Q: The target is an SH3b domain-containing protein from Lactobacillus psittaci: MPRFDISVNEILKVTNKQGLKVYSSPNGDGKLTGQVLPYGSSWKVSRELNNGYLWLKVGTNQWIIGYENELNK
The starting antibody Fv is: VH: EVQLVESGGGLVQPDGSLRLSCAVSGYSVGSIPNMNWIRQTPGKGLEWVASVIGSSTKFYNPSVKGRITISRDGSKNTFYLQMNSLRAEDTAVYYCAKPSYRSMSAGFAVWGQGTLVTVSS VL: DIQLTQSPSSLSASVGDRVTITCRASKSISDSYGNFLNWYQQKPGRAPKLLIYAASKLQSGVPSRFSGSGSGTDFTLTISSLQPEDFATYYCQQDYDSPYTFGQGTKVEIK

Folding the sequences together gives this model.
């Protein structure tokens, strides 16, 4: 599995109709913050970290799991 | 449901160029996905060609590195495989494929139907 | 590169038989994140179909007669009771390290 951690300047459009749950960190110790990125919203992504899951940083202590944006409904 | 449709295959001469397309439906390419190209020679096995993971991180089989570029166009919901300096050994059916799960250990769960590329000698 | 060698290359079996196919990796394809070995079924003129991922996890919609096991370098696909629709070619594939590689295939034919 190719692991990487890179800085980016990309836009994430939320395509999961239930929104995207936000985690405080990109590892097993990360907790749900209670924030949900709403369907249809757009967020700047500053970091992409692949450590077994593809994590996308949308702010300080704000991470989402990239594959969740591929889920339908 | 996620569906993948390849196109752009055909007959091409050695040293020629060809661009394959992978049209995606059922999700937005701008969701920063994992996409892969796999080829299969007639009557032989499967060979991984290229991957893009996230927005810009790309990996290539050494056998094609320098001649092949994977890219995407979010406005067209489409991935591309640009193939240059084609050789006879590049003759194959080309598939695009992706995992549908969150783990890098998820395998390729969704495949297109394939598009045939023939490089004549 | 990680080479995958399947055994046997082909086999003949009857409906109802238990079929076992092995895949051996040239180096370990397991770590703390899991086992990076997947199994596919392919019929002529069709794309491969994922059966098993992460060595032992059954893909959605795949019959429970298919199972996978193994870790490290040695992996097994088992069909507990072969059905008429199971005559196909089976491939293992590793997604541990680039370049991702496939086994040479095992053709399962009607006896």
């Amino acid at each position: 599995m190719p692991r990487f951690d890179i800085s980016v300047n990309e836009i994430l459009k939320v395509t999961n109709k239930q929104g995207l749950k936000v985690y405080s960190s990109p590892n097993g110790d990360g907790k749900l913050t209670g924030q949900v990125l709403p369907y249809g919203s757009s967020w700047k992504v500053s970091r992409e970290l692949n450590n077994g899951y593809l994590w996308l940083k949308v702010g300080t202590n704000q991470w989402i799991i990239g594959y969740e944006n591929e889920l339908n409904k | 449901e996620v569906q993948l449709v390849e196109s752009g295959g055909g007959l091409v001469q050695p040293d020629g160029s060809l661009r394959l397309s992978c049209a995606v439906s059922g999700y937005s390419v701008g969701s920063i996905p994992n996409m892969n190209w796999i080829r299969q020679t007639p009557g032989k096995g499967l060979e991984w060609v290229a991957s893009v993971i996230g927005s810009s991180t790309k990996f290539y089989n050494p056998s094609v590195k320098g001649r092949i570029t994977i890219s995407r166009d979010g406005s067209k919901n489409t991935f591309y495989l640009q193939m240059n300096s084609l050789r006879a050994e590049d003759t194959a059916v080309y598939y695009c494929a992706k995992p549908s799960y969150r783990s890098m250990s998820a395998g390729f769960a969704v495949w297109g139907q394939g598009t045939l590329v023939t490089v004549s000698s | 590169d990680i080479q995958l060698t399947q055994s046997p290359s082909s086999l003949s079996a009857s409906v109802g038989d238990r079929v076992t196919i092995t895949c051996r990796a040239s180096k370990s394809i397991s770590d703390s994140y899991g086992n990076f070995l997947n199994w596919y079924q392919q019929k002529p003129g069709r794309a491969p179909k994922l059966l098993i991922y992460a060595a032992s996890k059954l893909q959605s919609g795949v019959p429970s007669r298919f199972s996978g096991s193994g870790s490290g370098t040695d992996f097994t696909l088992t069909i507990s009771s072969l059905q008429p629709e199971d005559f196909a070619t089976y491939y293992c594939q590793q997604d541990y390290d680039s370049p991702y590689t496939f086994g040479q295939g095992t053709k399962v034919e009607i006896k």

A: All structures here are modelled, and every verdict on binding is a prediction drawn from them, not a measurement.

Q: Numbering sequentially along each chain, would leucine in place of both VH Ile53 and VH Ser105 strengthen binding?

A: No, it is predicted to weaken. Ile53 rests against target Phe4 and Leu54, while Ser105 has no steady contact. The variant has no reliable pose, so neither change can be singled out.

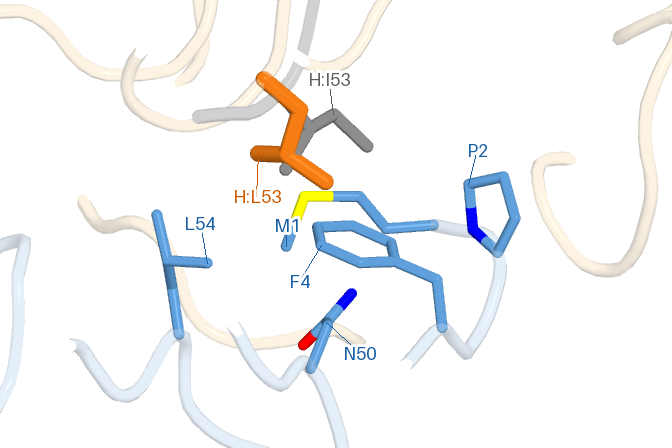
Leucine in place of VH Ile53 near target Phe4 and Leu54, with the old side chain gray, the new orange and target residues blue. Throughout, dashed lines are the polar contacts of just the one model drawn; only those that persist from model to model count as bonds in the text.

Q: What is the effect of glutamate in place of VH Ser55 and proline in place of VL Ser98?

A: Strongly negative, as predicted. Ser55 hydrogen-bonds to target Glu48 and touches Glu10, whereas Ser98 has no consistent partner. Another acid might be repelled there, but no dependable pose emerges to show it.

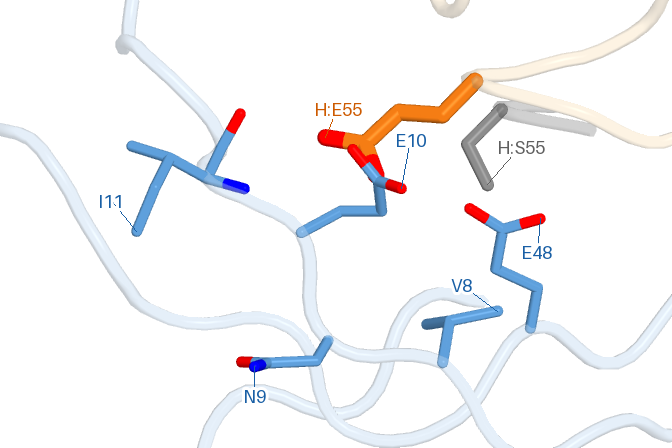
Glutamate in place of VH Ser55, overlaid on the parent pose near target Glu10 and Glu48.

Q: Is binding better with proline in place of VH Thr57 and leucine in place of VL Phe36?

A: No, the prediction is worse. Thr57 lies against target Phe4, and Phe36 grazes target Met1. Proline could distort CDR-H2, though the variant's placement is too uncertain to tell.

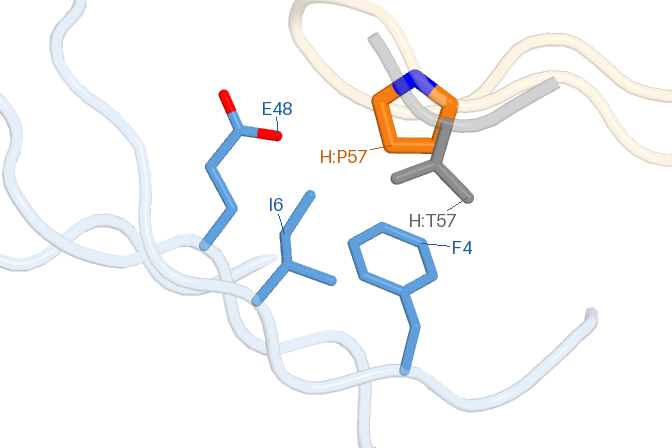
Proline in place of VH Thr57 near target Phe4.

Q: How would you classify lysine in place of VH Gly54 with isoleucine in place of VH Phe59?

A: Sharply affinity-reducing in the model, with no trustworthy pose. Gly54 skims target Glu48 and Leu54, where lysine may lack room. Isoleucine also removes the ring that meets target Pro2 and Phe4.

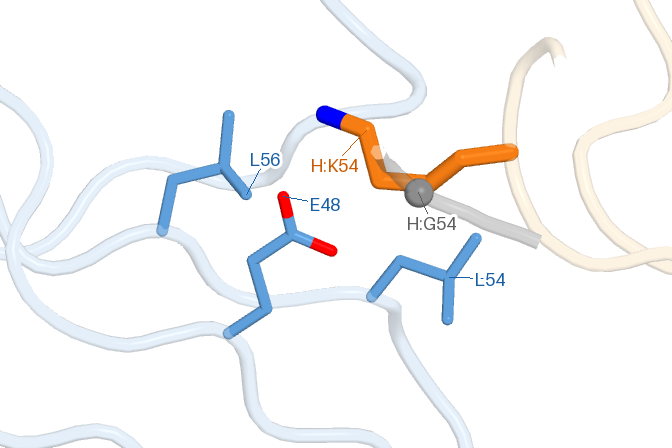
Lysine in place of VH Gly54 near target Glu48 and Leu54.

Q: Where does phenylalanine in place of VH Arg102, with asparagine in place of VH Met104, rank?

A: Level with the parent sequence in predicted binding, so the parent stays. Arg102 brushes target Tyr53 and Met104 meets Gly52. The variant docks differently, with Phe102 on target Leu32 and Asn104 on Trp55, apparently an even trade.

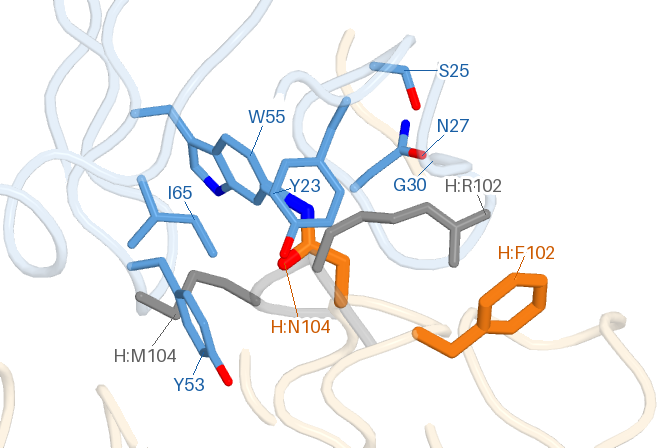
Both changes at VH 102 and 104, with the old binder overlaid on the new pose near target Tyr53 and Trp55.

Q: Would leucine in place of VH Ile32 strengthen binding?

A: No, predicted binding stays about the same, and Ile32 remains. It sits against target Leu56, while leucine only grazes target Leu54 and Glu70. Either hydrophobic shape seems tolerable.

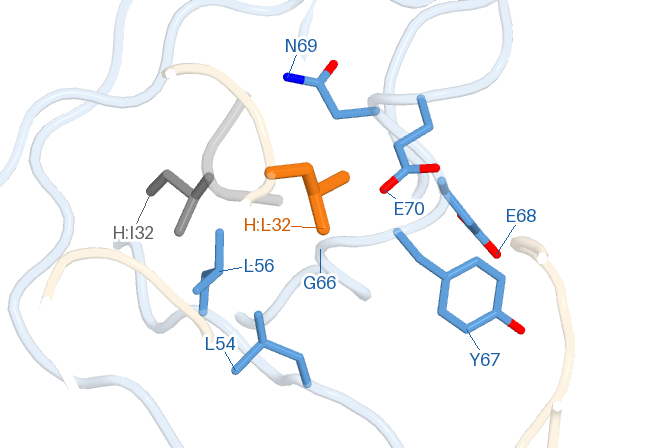
Leucine in place of VH Ile32 near target Leu54, Leu56 and Glu70.

Q: What do histidine in place of VH Tyr27 and tyrosine in place of VH Arg102 do?

A: The predicted effect is negative, and the pose becomes uncertain. Tyr27 leans on target Glu70, which a smaller ring may cover less well, but the loss of Arg102 beside target Tyr53 could also matter.

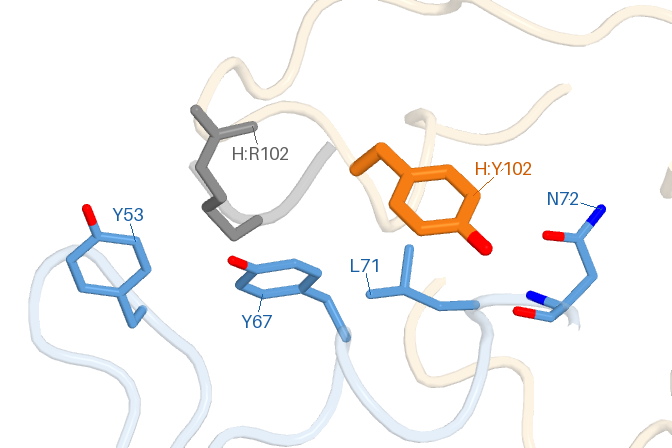
Tyrosine in place of VH Arg102, overlaid on the parent pose near target Tyr53.

Q: Is binding better with tyrosine in place of VH Phe59?

A: No, it is computed to be about the same, so the change is dropped. Tyrosine keeps the contact with target Pro2 but loses Phe4, and its hydroxyl brings no evident benefit.

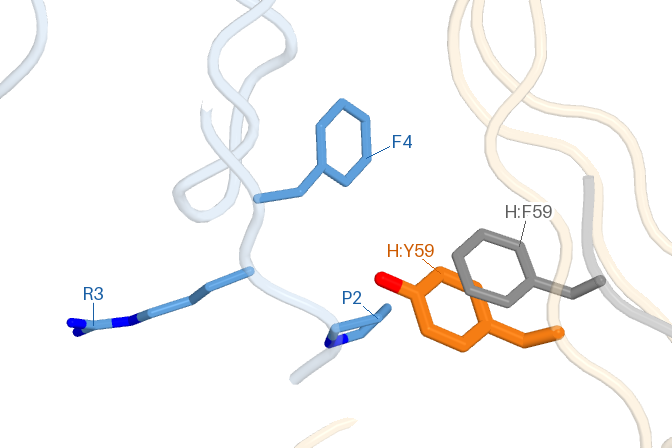
Tyrosine in place of VH Phe59 near target Pro2 and Phe4.

Q: How would you classify glutamine in place of VH Ser55 with phenylalanine in place of VH Arg102?

A: Affinity-reducing, by prediction, with no settled pose. Both rounds that lengthen Ser55 fare badly, so size may matter beside target Glu10 and Glu48, beyond charge alone. Neither round isolates that change, however.

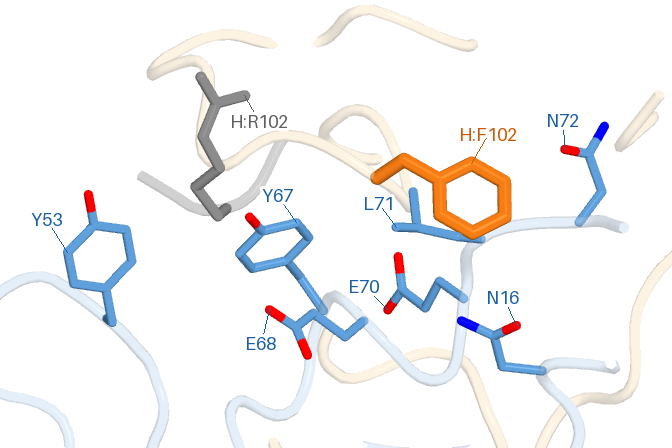
Phenylalanine in place of VH Arg102, overlaid on the parent pose near target Tyr53 and Tyr67.

Q: Where does leucine in place of VH Ile53 rank by itself?

A: Below the parent sequence in predicted binding. This change alone is enough to unsettle the pose, suggesting that isoleucine's branch near the backbone suits target Phe4 and Leu54.

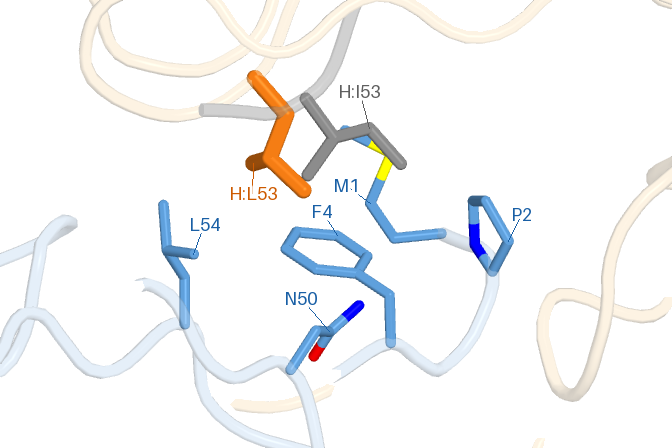
Leucine in place of VH Ile53 near target Phe4 and Leu54.

Q: Would tyrosine in place of VH Phe59, with serine in place of VL Asp97, strengthen binding?

A: No, it is predicted to weaken greatly, leaving no reliable pose. Tyr59 alone is neutral, which points to Ser97 or the combination. Asp97 only brushes target Met1, so contacts explain little.

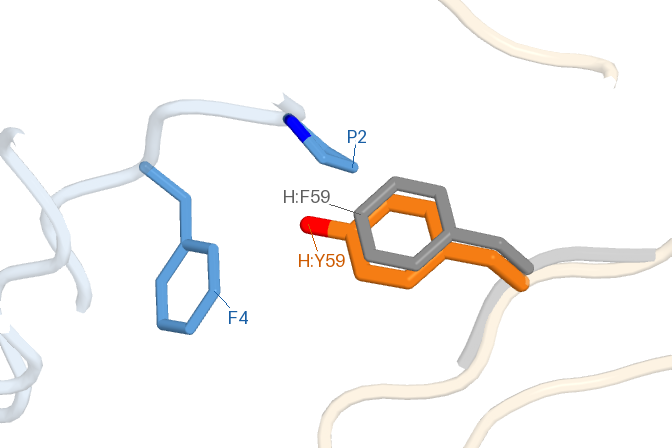
Tyrosine in place of VH Phe59, overlaid on the parent pose near target Pro2 and Phe4.

Q: What is the effect of methionine in place of VH Ile53 and asparagine in place of VL Asp95?

A: Negative in the model, with the docking unresolved. Unbranched methionine may fit target Phe4 and Leu54 poorly. Asp95 hydrogen-bonds to target Met1 backbone to backbone, which asparagine could also do, though losing the charge might matter.

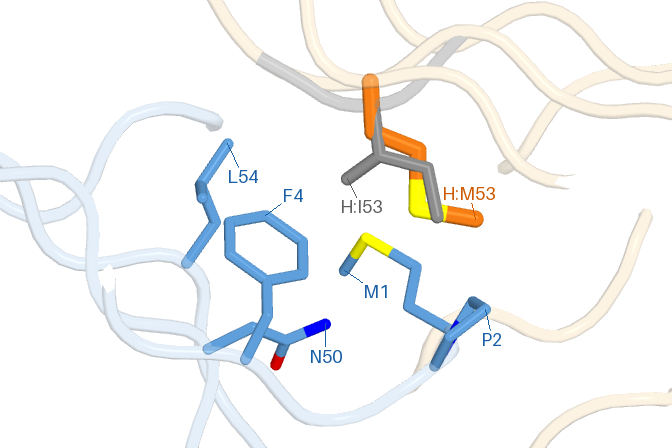
Methionine in place of VH Ile53 near target Phe4 and Leu54.

Q: Is binding better with tyrosine in place of VH Ser31 and glutamate in place of VL Asp95?

A: Yes, it is predicted to be far better, and this becomes the parent sequence. Ser31 touches target Asn69, while Tyr31 also reaches Gly66 and makes a backbone hydrogen bond to Thr15. Glu95 keeps the backbone bond to target Met1, although VL Asp31 loses its salt bridge to target Arg3. The ring's wider coverage may help, but the two changes share the credit.

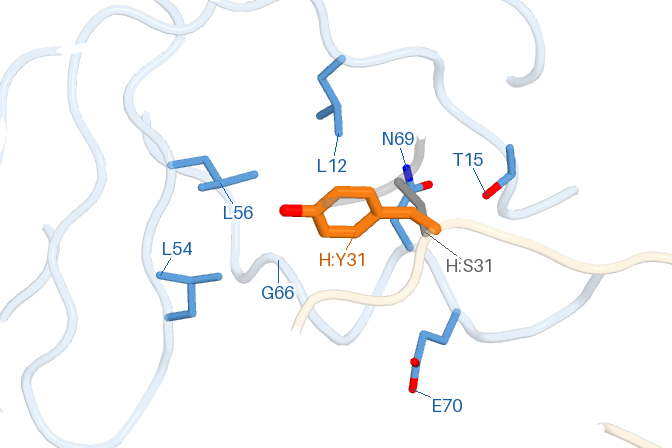
Tyrosine in place of VH Ser31 near target Thr15, Gly66 and Asn69.

Q: How would you classify aspartate in place of VH Ala106?

A: Affinity-enhancing, as predicted, and it joins the parent sequence. Neither residue steadily touches the target, so the effect is probably indirect. The pose shifts, and VH Ser28 and Gly30 gain backbone hydrogen bonds to target Lys73 and Glu70, respectively. VH Tyr31 moves from target Gly66 and Asn69 to Glu10, and VH Ser55 loses a hydrogen bond to target Glu48.

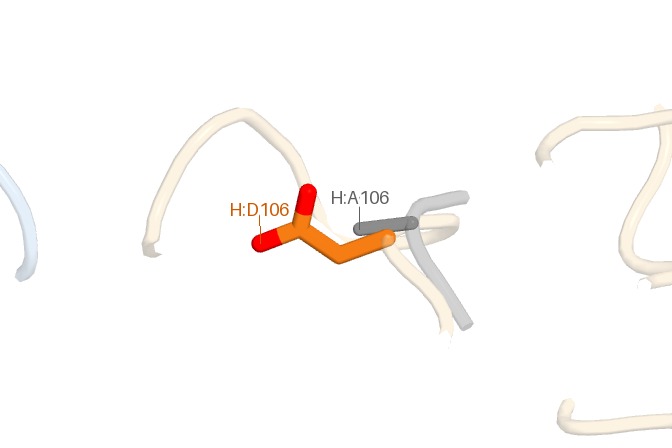
Aspartate in place of VH Ala106, with no target residue close enough to draw.

Q: Where does arginine in place of VH Asn34 rank?

A: Far below the parent sequence in predicted binding, with no credible pose. Asn34 only grazes target Met1, and a long, charged side chain may crowd that spot.

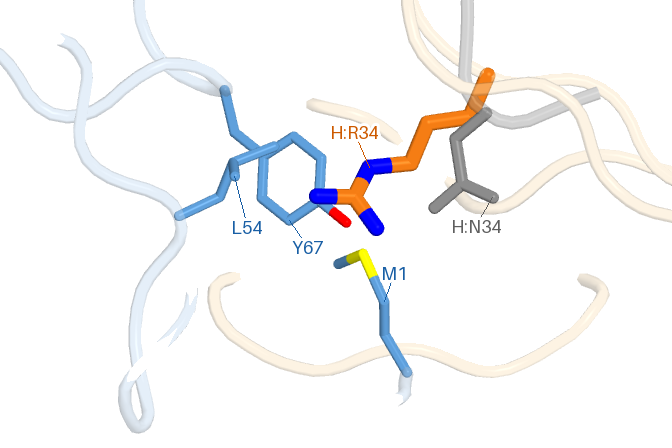
Arginine in place of VH Asn34, overlaid on the parent pose near target Met1.

Q: Would serine in place of VH Gly30, with arginine in place of VL Ser98, strengthen binding?

A: No, it is expected to weaken greatly. Ser30 trades glycine's backbone bond to target Glu70 for packing and a hydrogen bond at Lys13. Arg98 barely reaches target Pro2, which Ser98 rests against. The pose shifts, and despite some new packing, VH Tyr27 loses its hydrogen bonds to target Glu70. That loosened grip may explain the drop, whichever change causes it.

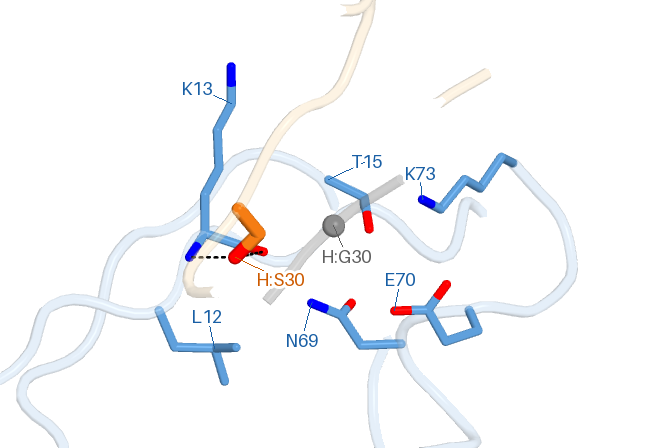
Serine in place of VH Gly30 near target Lys13 and Glu70.

Q: Which design comes out best overall?

A: The one carrying VH Tyr31, VH Asp106 and VL Glu95: VH: EVQLVESGGGLVQPDGSLRLSCAVSGYSVGYIPNMNWIRQTPGKGLEWVASVIGSSTKFYNPSVKGRITISRDGSKNTFYLQMNSLRAEDTAVYYCAKPSYRSMSDGFAVWGQGTLVTVSS VL: DIQLTQSPSSLSASVGDRVTITCRASKSISDSYGNFLNWYQQKPGRAPKLLIYAASKLQSGVPSRFSGSGSGTDFTLTISSLQPEDFATYYCQQEYDSPYTFGQGTKVEIK
It is predicted to bind far better than the start, with moderate confidence in its interface.

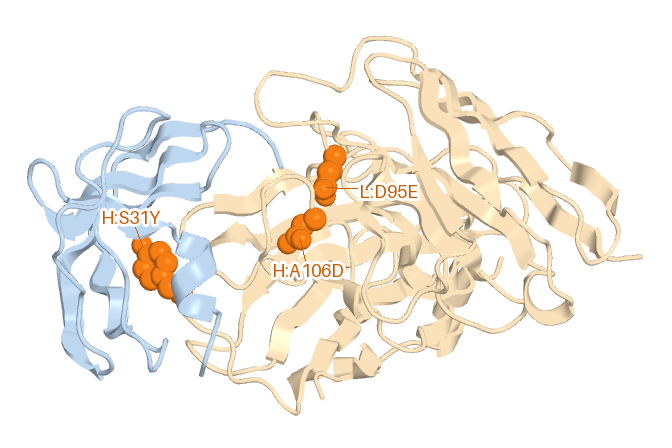
The final complex, target pale blue and binder pale orange, with changed side chains as orange spheres.

Q: What does this target want from a binder?

A: The predictions favor a CDR-H1 that surrounds target Glu70, with hydrogen bonds from VH Tyr27 and the backbones of Gly30, Tyr31 and Ile32. The large ring of Tyr31 covers target Ile11, Leu12, Val45 and Leu56, and the residue also hydrogen-bonds to Glu48. Small hydroxyl side chains at VH 55 to 57 suit target Glu10 and Glu48.

At the target's N-terminus, they favor hydrophobic packing from VH Ile53, VH Phe59 and VL Tyr100, a backbone bond from VL Glu95 to Met1, and acidic VL Asp31 opposite Arg3. VH Met104 and VL Tyr33 cover the target loop around Gly52, while VH Asp106 seems to help from outside the interface.

The clearest changes to avoid are leucine at VH 53 and arginine at VH 34. Larger residues at VH 30, 54 and 55 or VL 98, proline at VH 57 and serine at VL 97 also look unfavorable, though that evidence comes only from paired changes.